The target is a peroxiredoxin from Acetobacteraceae: MEKHLFLSLSDDSWQRAHYAFVVAAGALSIGRSVTLFAGGQSVKALAKDWSGLSGYIPDAELALKKVAGFKELRDAVIDLGGELMACQAGVAMTDLLPEMLEREVSIRGVVTFLEKSQNHQIFSL

The starting binder is a nanobody, numbered sequentially: DVQLVESGGGLVQPGGSLRLSCAASGRTFSIKIMGWFRQAPGKEREFIGAIGWSRQTTYYALSEKGRFTISRDNSKNTLYLQMNSLRPEDTAVYYCAALPRAGIFRPERYDYWGQGTLVTVSS

Co-folded model of the target and the binder:
């Protein structure tokens, strides 16, 4: 079995979130399971409307440059069975309602993420 | 379990088009990805492309030059492969397959396979 990839995000950077989805989709494509935990302001990367991320680039602009869009990559992660976790405290901090998150996103505490990632490396972006 | 049945194969001239269908039945709720593979005589099974069941994200092998399009009809649990500008080297048995988890490019990760439909491209 391929080694499970654990990713963590903590700030509101569009660029870091976009690349986290690049890595996650890539890993899933080659057969690695993926769990991504978005803490703090990074929970906005898991919202249906992610335009509030710092340094936001619209997907239409990326399409002109033939770069994979944010929604496209996130949808790939979801389709391939990646686990997306939003930090409970981060959701509260950003005033996001649960229905504002993508429906596949689970709201969990960091302890749940740490328990699941036990004996694995966590890649923080 | 899940049953997959391909149809639409046949003989076609170079430059022609074909649309393959794959009807899925049974416990289709366990499917995450549906994919198309092909196997030419004497060669290994080759990934063509796939589509996600939930969000319908499409994935194509890098060797594809935009001649093939994958789509699906959720109401009919049917996967499609539209093949345009066909060439003799596209001659193969085409397989529909279903993936319950990760490993989209790897045939051994697919749990369910159709019996295949033959496509022959010749003058």

All structures and outcomes here are computed rather than measured, with each effect judged from a predicted interface.

## Trial 1: position 104

In the binder's CDR3 loop, Ile104 touches target Ser29 and Leu80 and forms a backbone hydrogen bond with Ser29. Is binding better after changing isoleucine 104 to leucine, or not?

Prediction: Not. It's worse. The variant cannot be placed reliably, but since the two residues are isomers, side-chain shape probably matters.

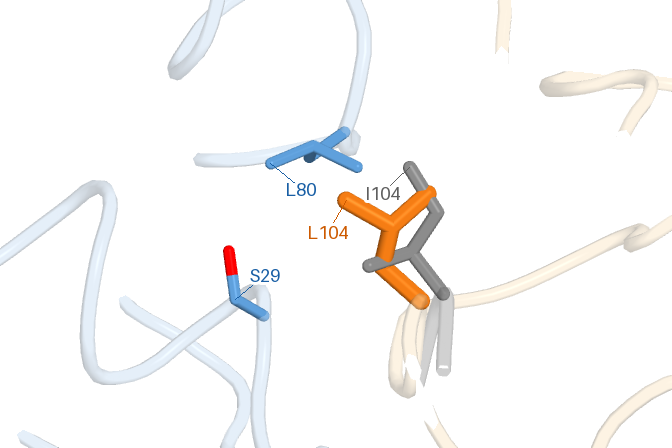
Isoleucine 104 (gray) to leucine (orange), beside target Ser29 and Leu80 (blue). Throughout, dashed lines are the polar contacts of just the one model drawn; the description keeps to bonds found in a majority of the models.

## Trial 2: positions 32, 33, 57, 102

Take lysine 32 to isoleucine, isoleucine 33 to leucine, threonine 57 to asparagine and alanine 102 to proline. The first three originals meet target Asp79, Lys32 only faintly, while Ala102 touches target Leu28 and Gly31. Is this an upgrade?

Prediction: No, a downgrade. Without a dependable structure, no single replacement can be blamed.

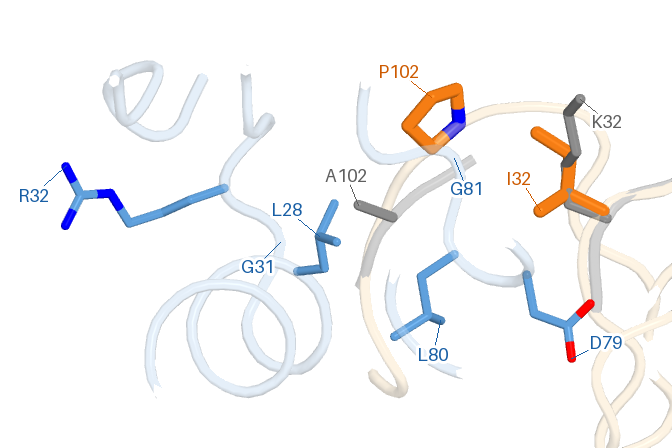
Alanine 102 to proline and lysine 32 to isoleucine, overlaid on the earlier pose near target Leu28 and Asp79.

## Trial 3: positions 33, 109

Binder Ile33 rests against target Asp79 and Leu80, and Arg109 forms a salt bridge with target Glu2. Does changing isoleucine 33 to leucine and arginine 109 to lysine improve recognition?

Prediction: No, recognition worsens. Both replacements are conservative, and the uncertain structure offers no explanation.

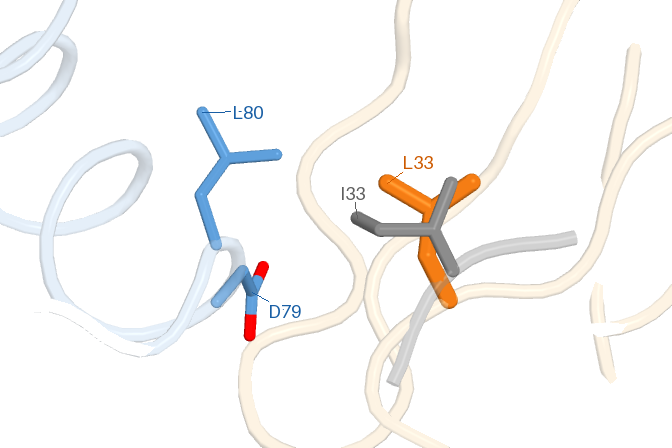
Isoleucine 33 to leucine, beside target Asp79 and Leu80.

## Trial 4: positions 52, 105

Binder Gly52 grazes target Asp79, and Phe105 lies against target Ser29. Where does glycine 52 to valine with phenylalanine 105 to arginine belong: stronger binder, weaker binder, or no change?

Prediction: Weaker binder. The contacts are unresolved, and either added bulk or the lost ring could be responsible.

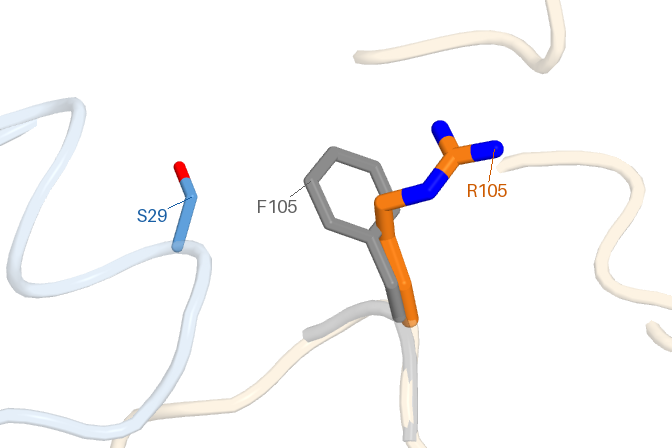
Phenylalanine 105 to arginine, overlaid on the earlier pose near target Ser29.

## Trial 5: positions 54, 55, 105, 106

Consider serine 54 to glutamate, arginine 55 to glutamate, phenylalanine 105 to tyrosine and arginine 106 to aspartate. Ser54's backbone bonds to target Asp79, Arg55 pairs with target Asp75, Glu102 and Glu104, and Arg106 with target Glu2. Is the set favourable or unfavourable?

Prediction: Unfavourable. Acidic side chains probably turn those salt bridges into repulsion.

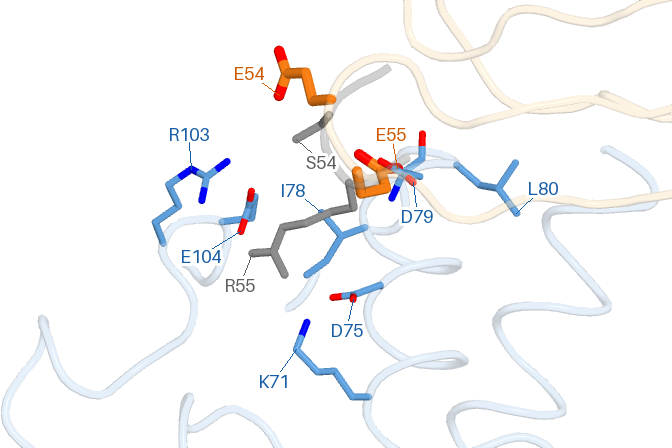
Arginine 55 and serine 54 to glutamate, overlaid on the earlier pose near target Asp75, Asp79 and Glu104.

## Trial 6: positions 33, 105

Binder Ile33 and Phe105 present nonpolar surfaces to target Leu80 and Ser29, respectively. Is binding better after changing isoleucine 33 to arginine and phenylalanine 105 to aspartate?

Prediction: No, it's worse. Stripping water from charged groups is costly, which may matter at either site.

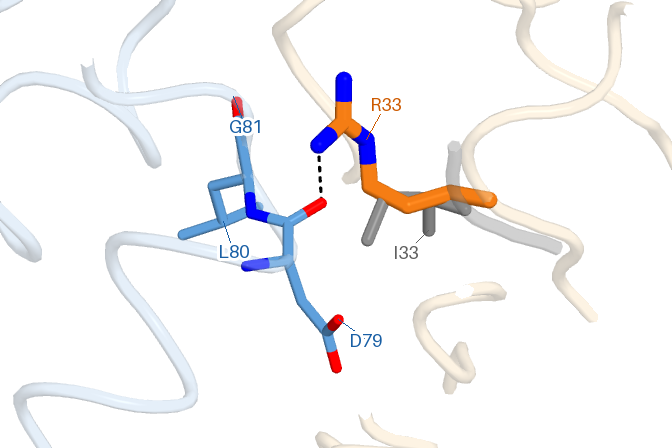
Isoleucine 33 to arginine, beside target Asp79, Leu80 and Gly81.

## Trial 7: position 105

Now only the binder's ring against target Ser29 changes. Is phenylalanine 105 to asparagine an upgrade?

Prediction: No, a downgrade. No reliable placement emerges, suggesting that a small polar side chain cannot stand in for the ring. The starting sequence remains the best design so far.

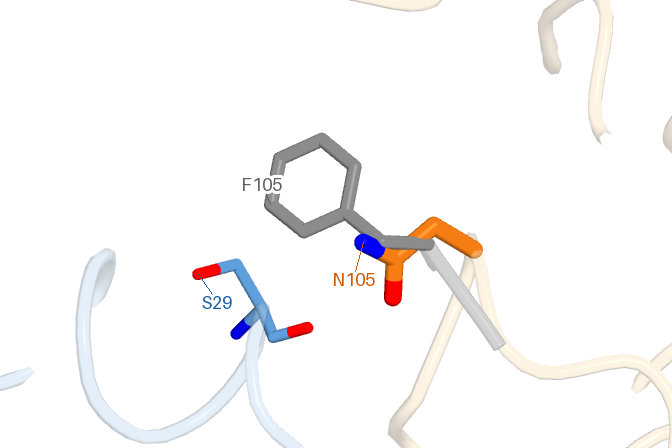
Phenylalanine 105 to asparagine, beside target Ser29.

## Trial 8: positions 32, 53, 54, 102

Take lysine 32 to isoleucine, tryptophan 53 to leucine, serine 54 to lysine and alanine 102 to proline. Lys32 and Trp53 skim target Asp79, Ser54's backbone bonds to it, and Ala102 meets target Leu28 and Gly31. Does recognition improve?

Prediction: Yes, greatly, and all four carry forward. Ile32 now contacts target Leu80, although binder Ile104 no longer does. The other three keep their predecessors' contacts. Lysine may suit the acidic surroundings, and proline may stiffen CDR3, but neither effect is isolated.

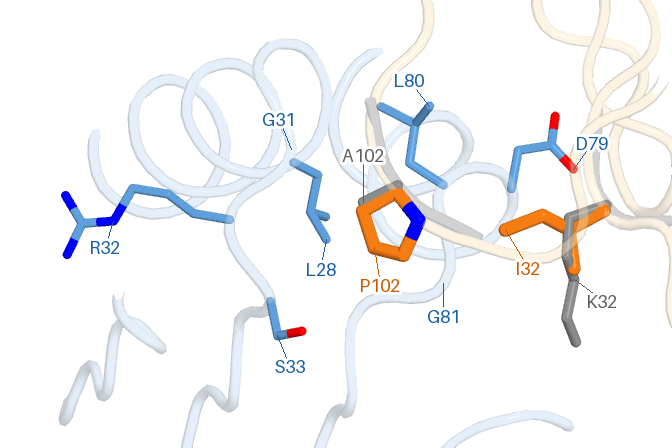
Alanine 102 to proline and lysine 32 to isoleucine, beside target Leu28, Gly31 and Leu80.

## Trial 9: positions 52, 55, 102, 105

Consider glycine 52 to isoleucine, arginine 55 to phenylalanine, proline 102 to alanine and phenylalanine 105 to isoleucine. The first two sit by target Asp79, the others along target Leu28 to Gly31. Stronger binder, weaker binder, or no change?

Prediction: A much weaker binder. Losing Arg55's salt bridges is one plausible cause.

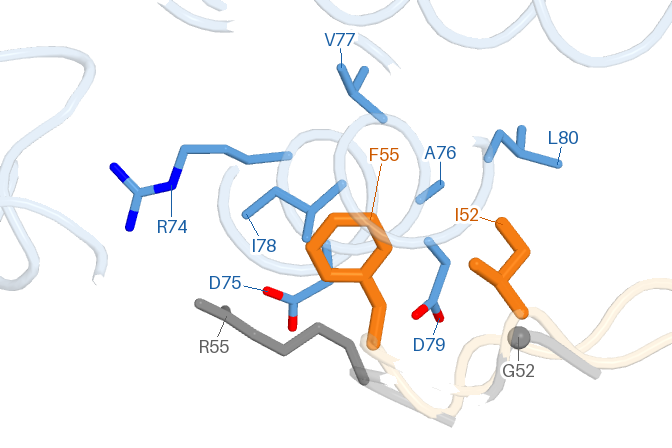
Arginine 55 to phenylalanine and glycine 52 to isoleucine, overlaid on the earlier pose near target Asp75 and Asp79.

## Trial 10: position 33

In CDR1, binder Ile33 leans on target Leu80. Is isoleucine 33 to tryptophan favourable or unfavourable?

Prediction: Strongly unfavourable. The complex becomes uncertain, perhaps because the double ring is too bulky to fit against the target helix.

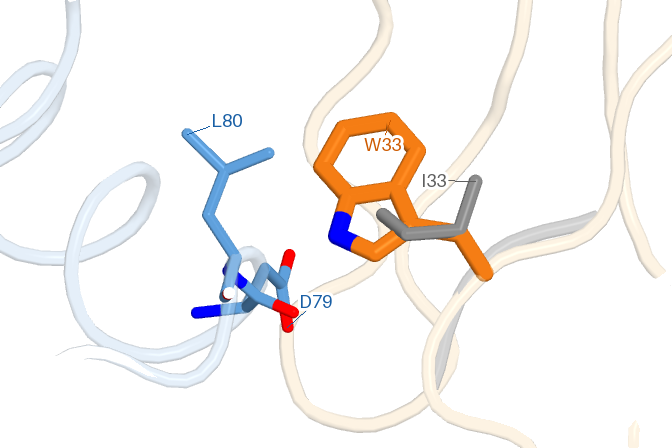
Isoleucine 33 to tryptophan, beside target Asp79 and Leu80.

## Trial 11: positions 52, 55, 57, 109

Take glycine 52 to phenylalanine, arginine 55 to tyrosine, threonine 57 to valine and arginine 109 to lysine. The first three surround target Asp79, while Arg109 engages target Glu2 and Gly31. Is binding better, or not?

Prediction: Not. It's far worse. Tyrosine lacks arginine's charge and valine lacks threonine's hydroxyl, so lost polar contacts may contribute.

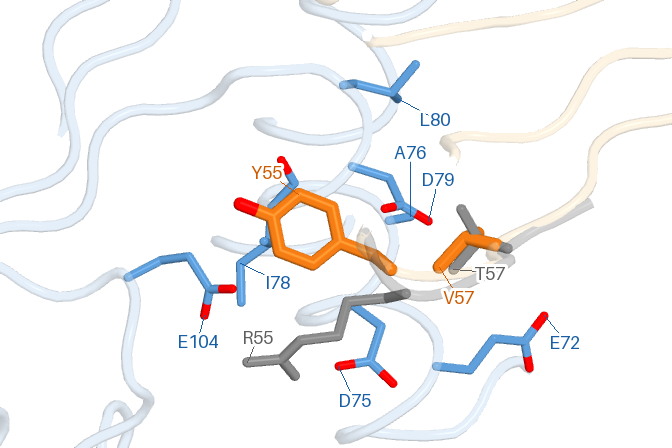
Arginine 55 to tyrosine and threonine 57 to valine, overlaid on the earlier pose near target Asp75 and Asp79.

## Trial 12: positions 33, 57

Binder Ile33 touches target Leu80, while Thr57 lies against target Asp75 and Ala76 and hydrogen-bonds to Asp79. Is isoleucine 33 to leucine with threonine 57 to serine an upgrade?

Prediction: Yes, an upgrade, and both are kept. Leu33 only brushes Leu80, but Ser57 adds hydrogen bonds to the backbone of Asp75 and Ala76, and binder Ile104 regains Leu80. The smaller serine may let CDR2 settle closer.

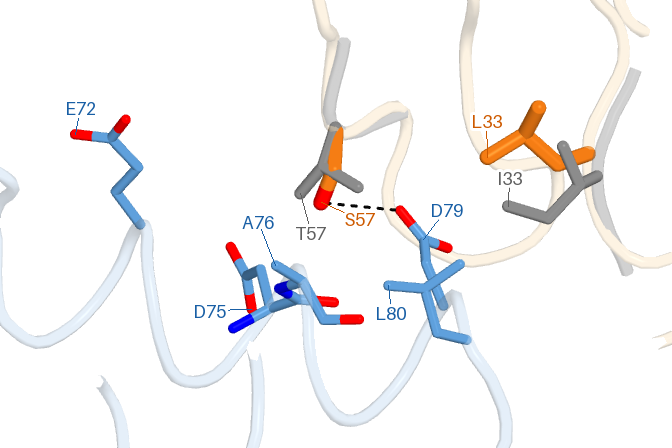
Threonine 57 to serine and isoleucine 33 to leucine, beside target Asp75, Ala76, Asp79 and Leu80.

## Trial 13: position 57

Binder Ser57 bonds to target Asp75, Ala76 and Asp79. Does serine 57 to asparagine improve recognition?

Prediction: Yes, recognition improves, giving a new best design so far. Asn57 keeps only the backbone bond to Asp79, and binder Gln56 and Ile104 lose backbone bonds. However, binder Tyr59 now hydrogen-bonds to Asp79, and Leu33 settles against target Leu80. The benefit may come from these neighbours.

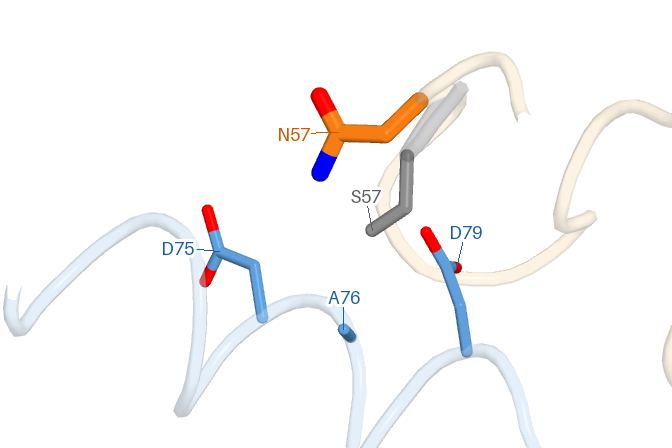
Serine 57 to asparagine, beside target Asp75, Ala76 and Asp79.

## Trial 14: positions 57, 109

Binder Asn57 bonds to target Asp79, and Arg109 to target Glu2 and the Gly31 backbone. Which bin fits asparagine 57 to serine with arginine 109 to lysine: stronger, weaker, or unchanged?

Prediction: Weaker binder. Lys109 keeps the salt bridge but loses Gly31, and the Tyr59 bond and Leu33 contact just gained disappear. Undoing the previous replacement may be explanation enough.

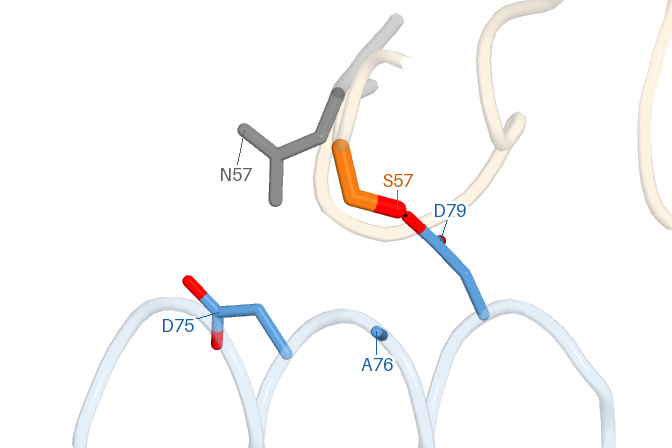
Asparagine 57 to serine, beside target Asp75, Ala76 and Asp79.

## Trial 15: positions 53, 102, 104, 105

Consider leucine 53 to tryptophan, proline 102 to alanine, isoleucine 104 to leucine and phenylalanine 105 to leucine. Leu53 grazes target Asp79, Pro102 touches target Leu28, Gly31 and Arg32, and the others meet target Ser29. Favourable or unfavourable?

Prediction: Strongly unfavourable. Leu104 and Leu105 gain backbone bonds to Ser29, but Ala102 misses Arg32 and binder Lys54 leaves target Ile78. A poorer fit may outweigh the added bonds.

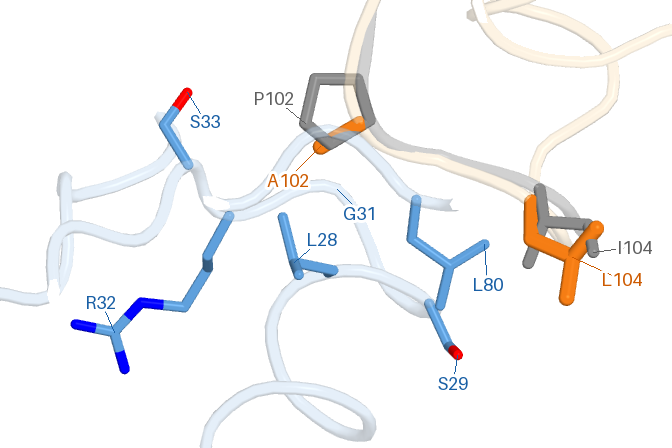
Proline 102 to alanine and isoleucine 104 to leucine, beside target Leu28, Ser29, Arg32 and Leu80.

## Trial 16: position 104

Binder Ile104 spans target Ser29 and Leu80. Is binding better after changing isoleucine 104 to phenylalanine?

Prediction: No, it's far worse. The ring touches the same residues, so the contacts don't explain the drop. Taken with trial 1, this suggests a preference for isoleucine's shape.

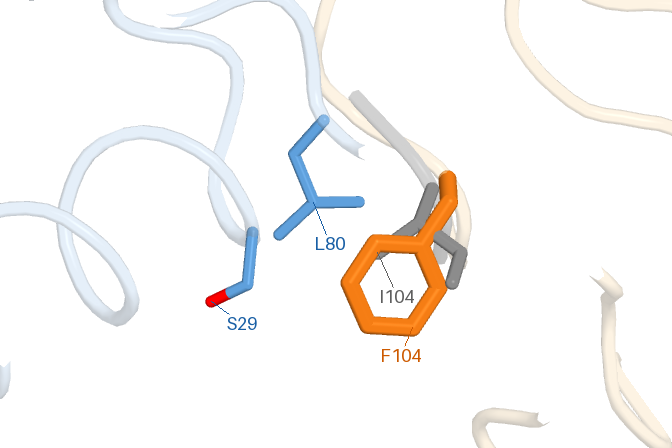
Isoleucine 104 to phenylalanine, beside target Ser29 and Leu80.

## Trial 17: position 54

Binder Lys54 rests on target Ile78. Is lysine 54 to isoleucine an upgrade?

Prediction: No, a large downgrade. Ile54 retains Ile78 and also reaches target Glu104. That acidic neighbourhood probably prefers a positive charge to a hydrocarbon.

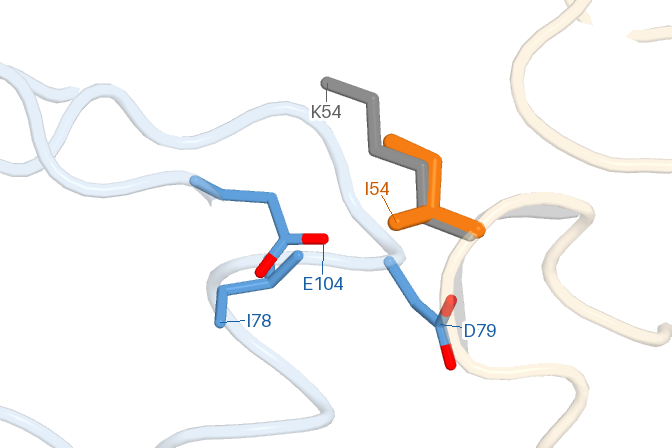
Lysine 54 to isoleucine, beside target Ile78, Asp79 and Glu104.

## What the target wants

The overall best design comes from trial 13: DVQLVESGGGLVQPGGSLRLSCAASGRTFSIILMGWFRQAPGKEREFIGAIGLKRQNTYYALSEKGRFTISRDNSKNTLYLQMNSLRPEDTAVYYCAALPRPGIFRPERYDYWGQGTLVTVSS

It carries Ile32, Leu33, Leu53, Lys54, Asn57 and Pro102, and is predicted to bind far better than the start. Trial 2 has all of these except Leu53 and Lys54 yet fares worse than the start, so that pair matters greatly in this setting.

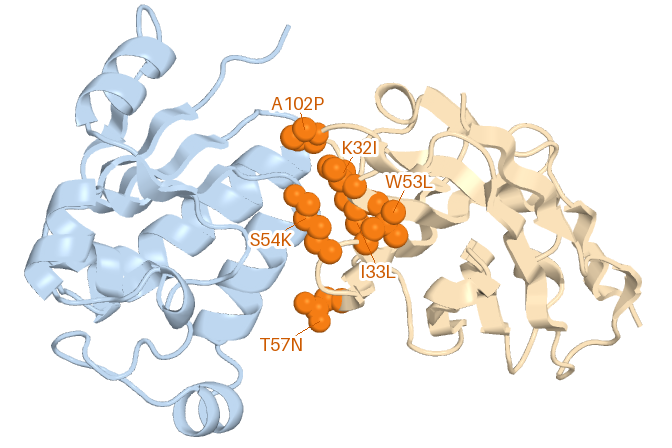
The final complex, with the target pale blue, the binder pale orange and replaced side chains as orange spheres.

Along the target's acidic helix, the predictions favour positive binder residues, Lys54 and Arg55, with Asn57 and Tyr59 hydrogen-bonding to target Asp79. They favour medium-sized aliphatic side chains at binder positions 32, 33 and 104 around target Leu80, specifically isoleucine at 104. In CDR3, the favoured design lays Pro102, Gly103 and aromatic Phe105 along target Leu28 to Arg32, and pairs Arg106 and Arg109 with target Glu2.

The predictions argue against tryptophan at binder position 33, isoleucine at 54, leucine or phenylalanine at 104, and asparagine at 105. Enlarging Gly52, replacing the interface arginines and adding acidic residues also look unpromising, though that evidence comes only from combined replacements.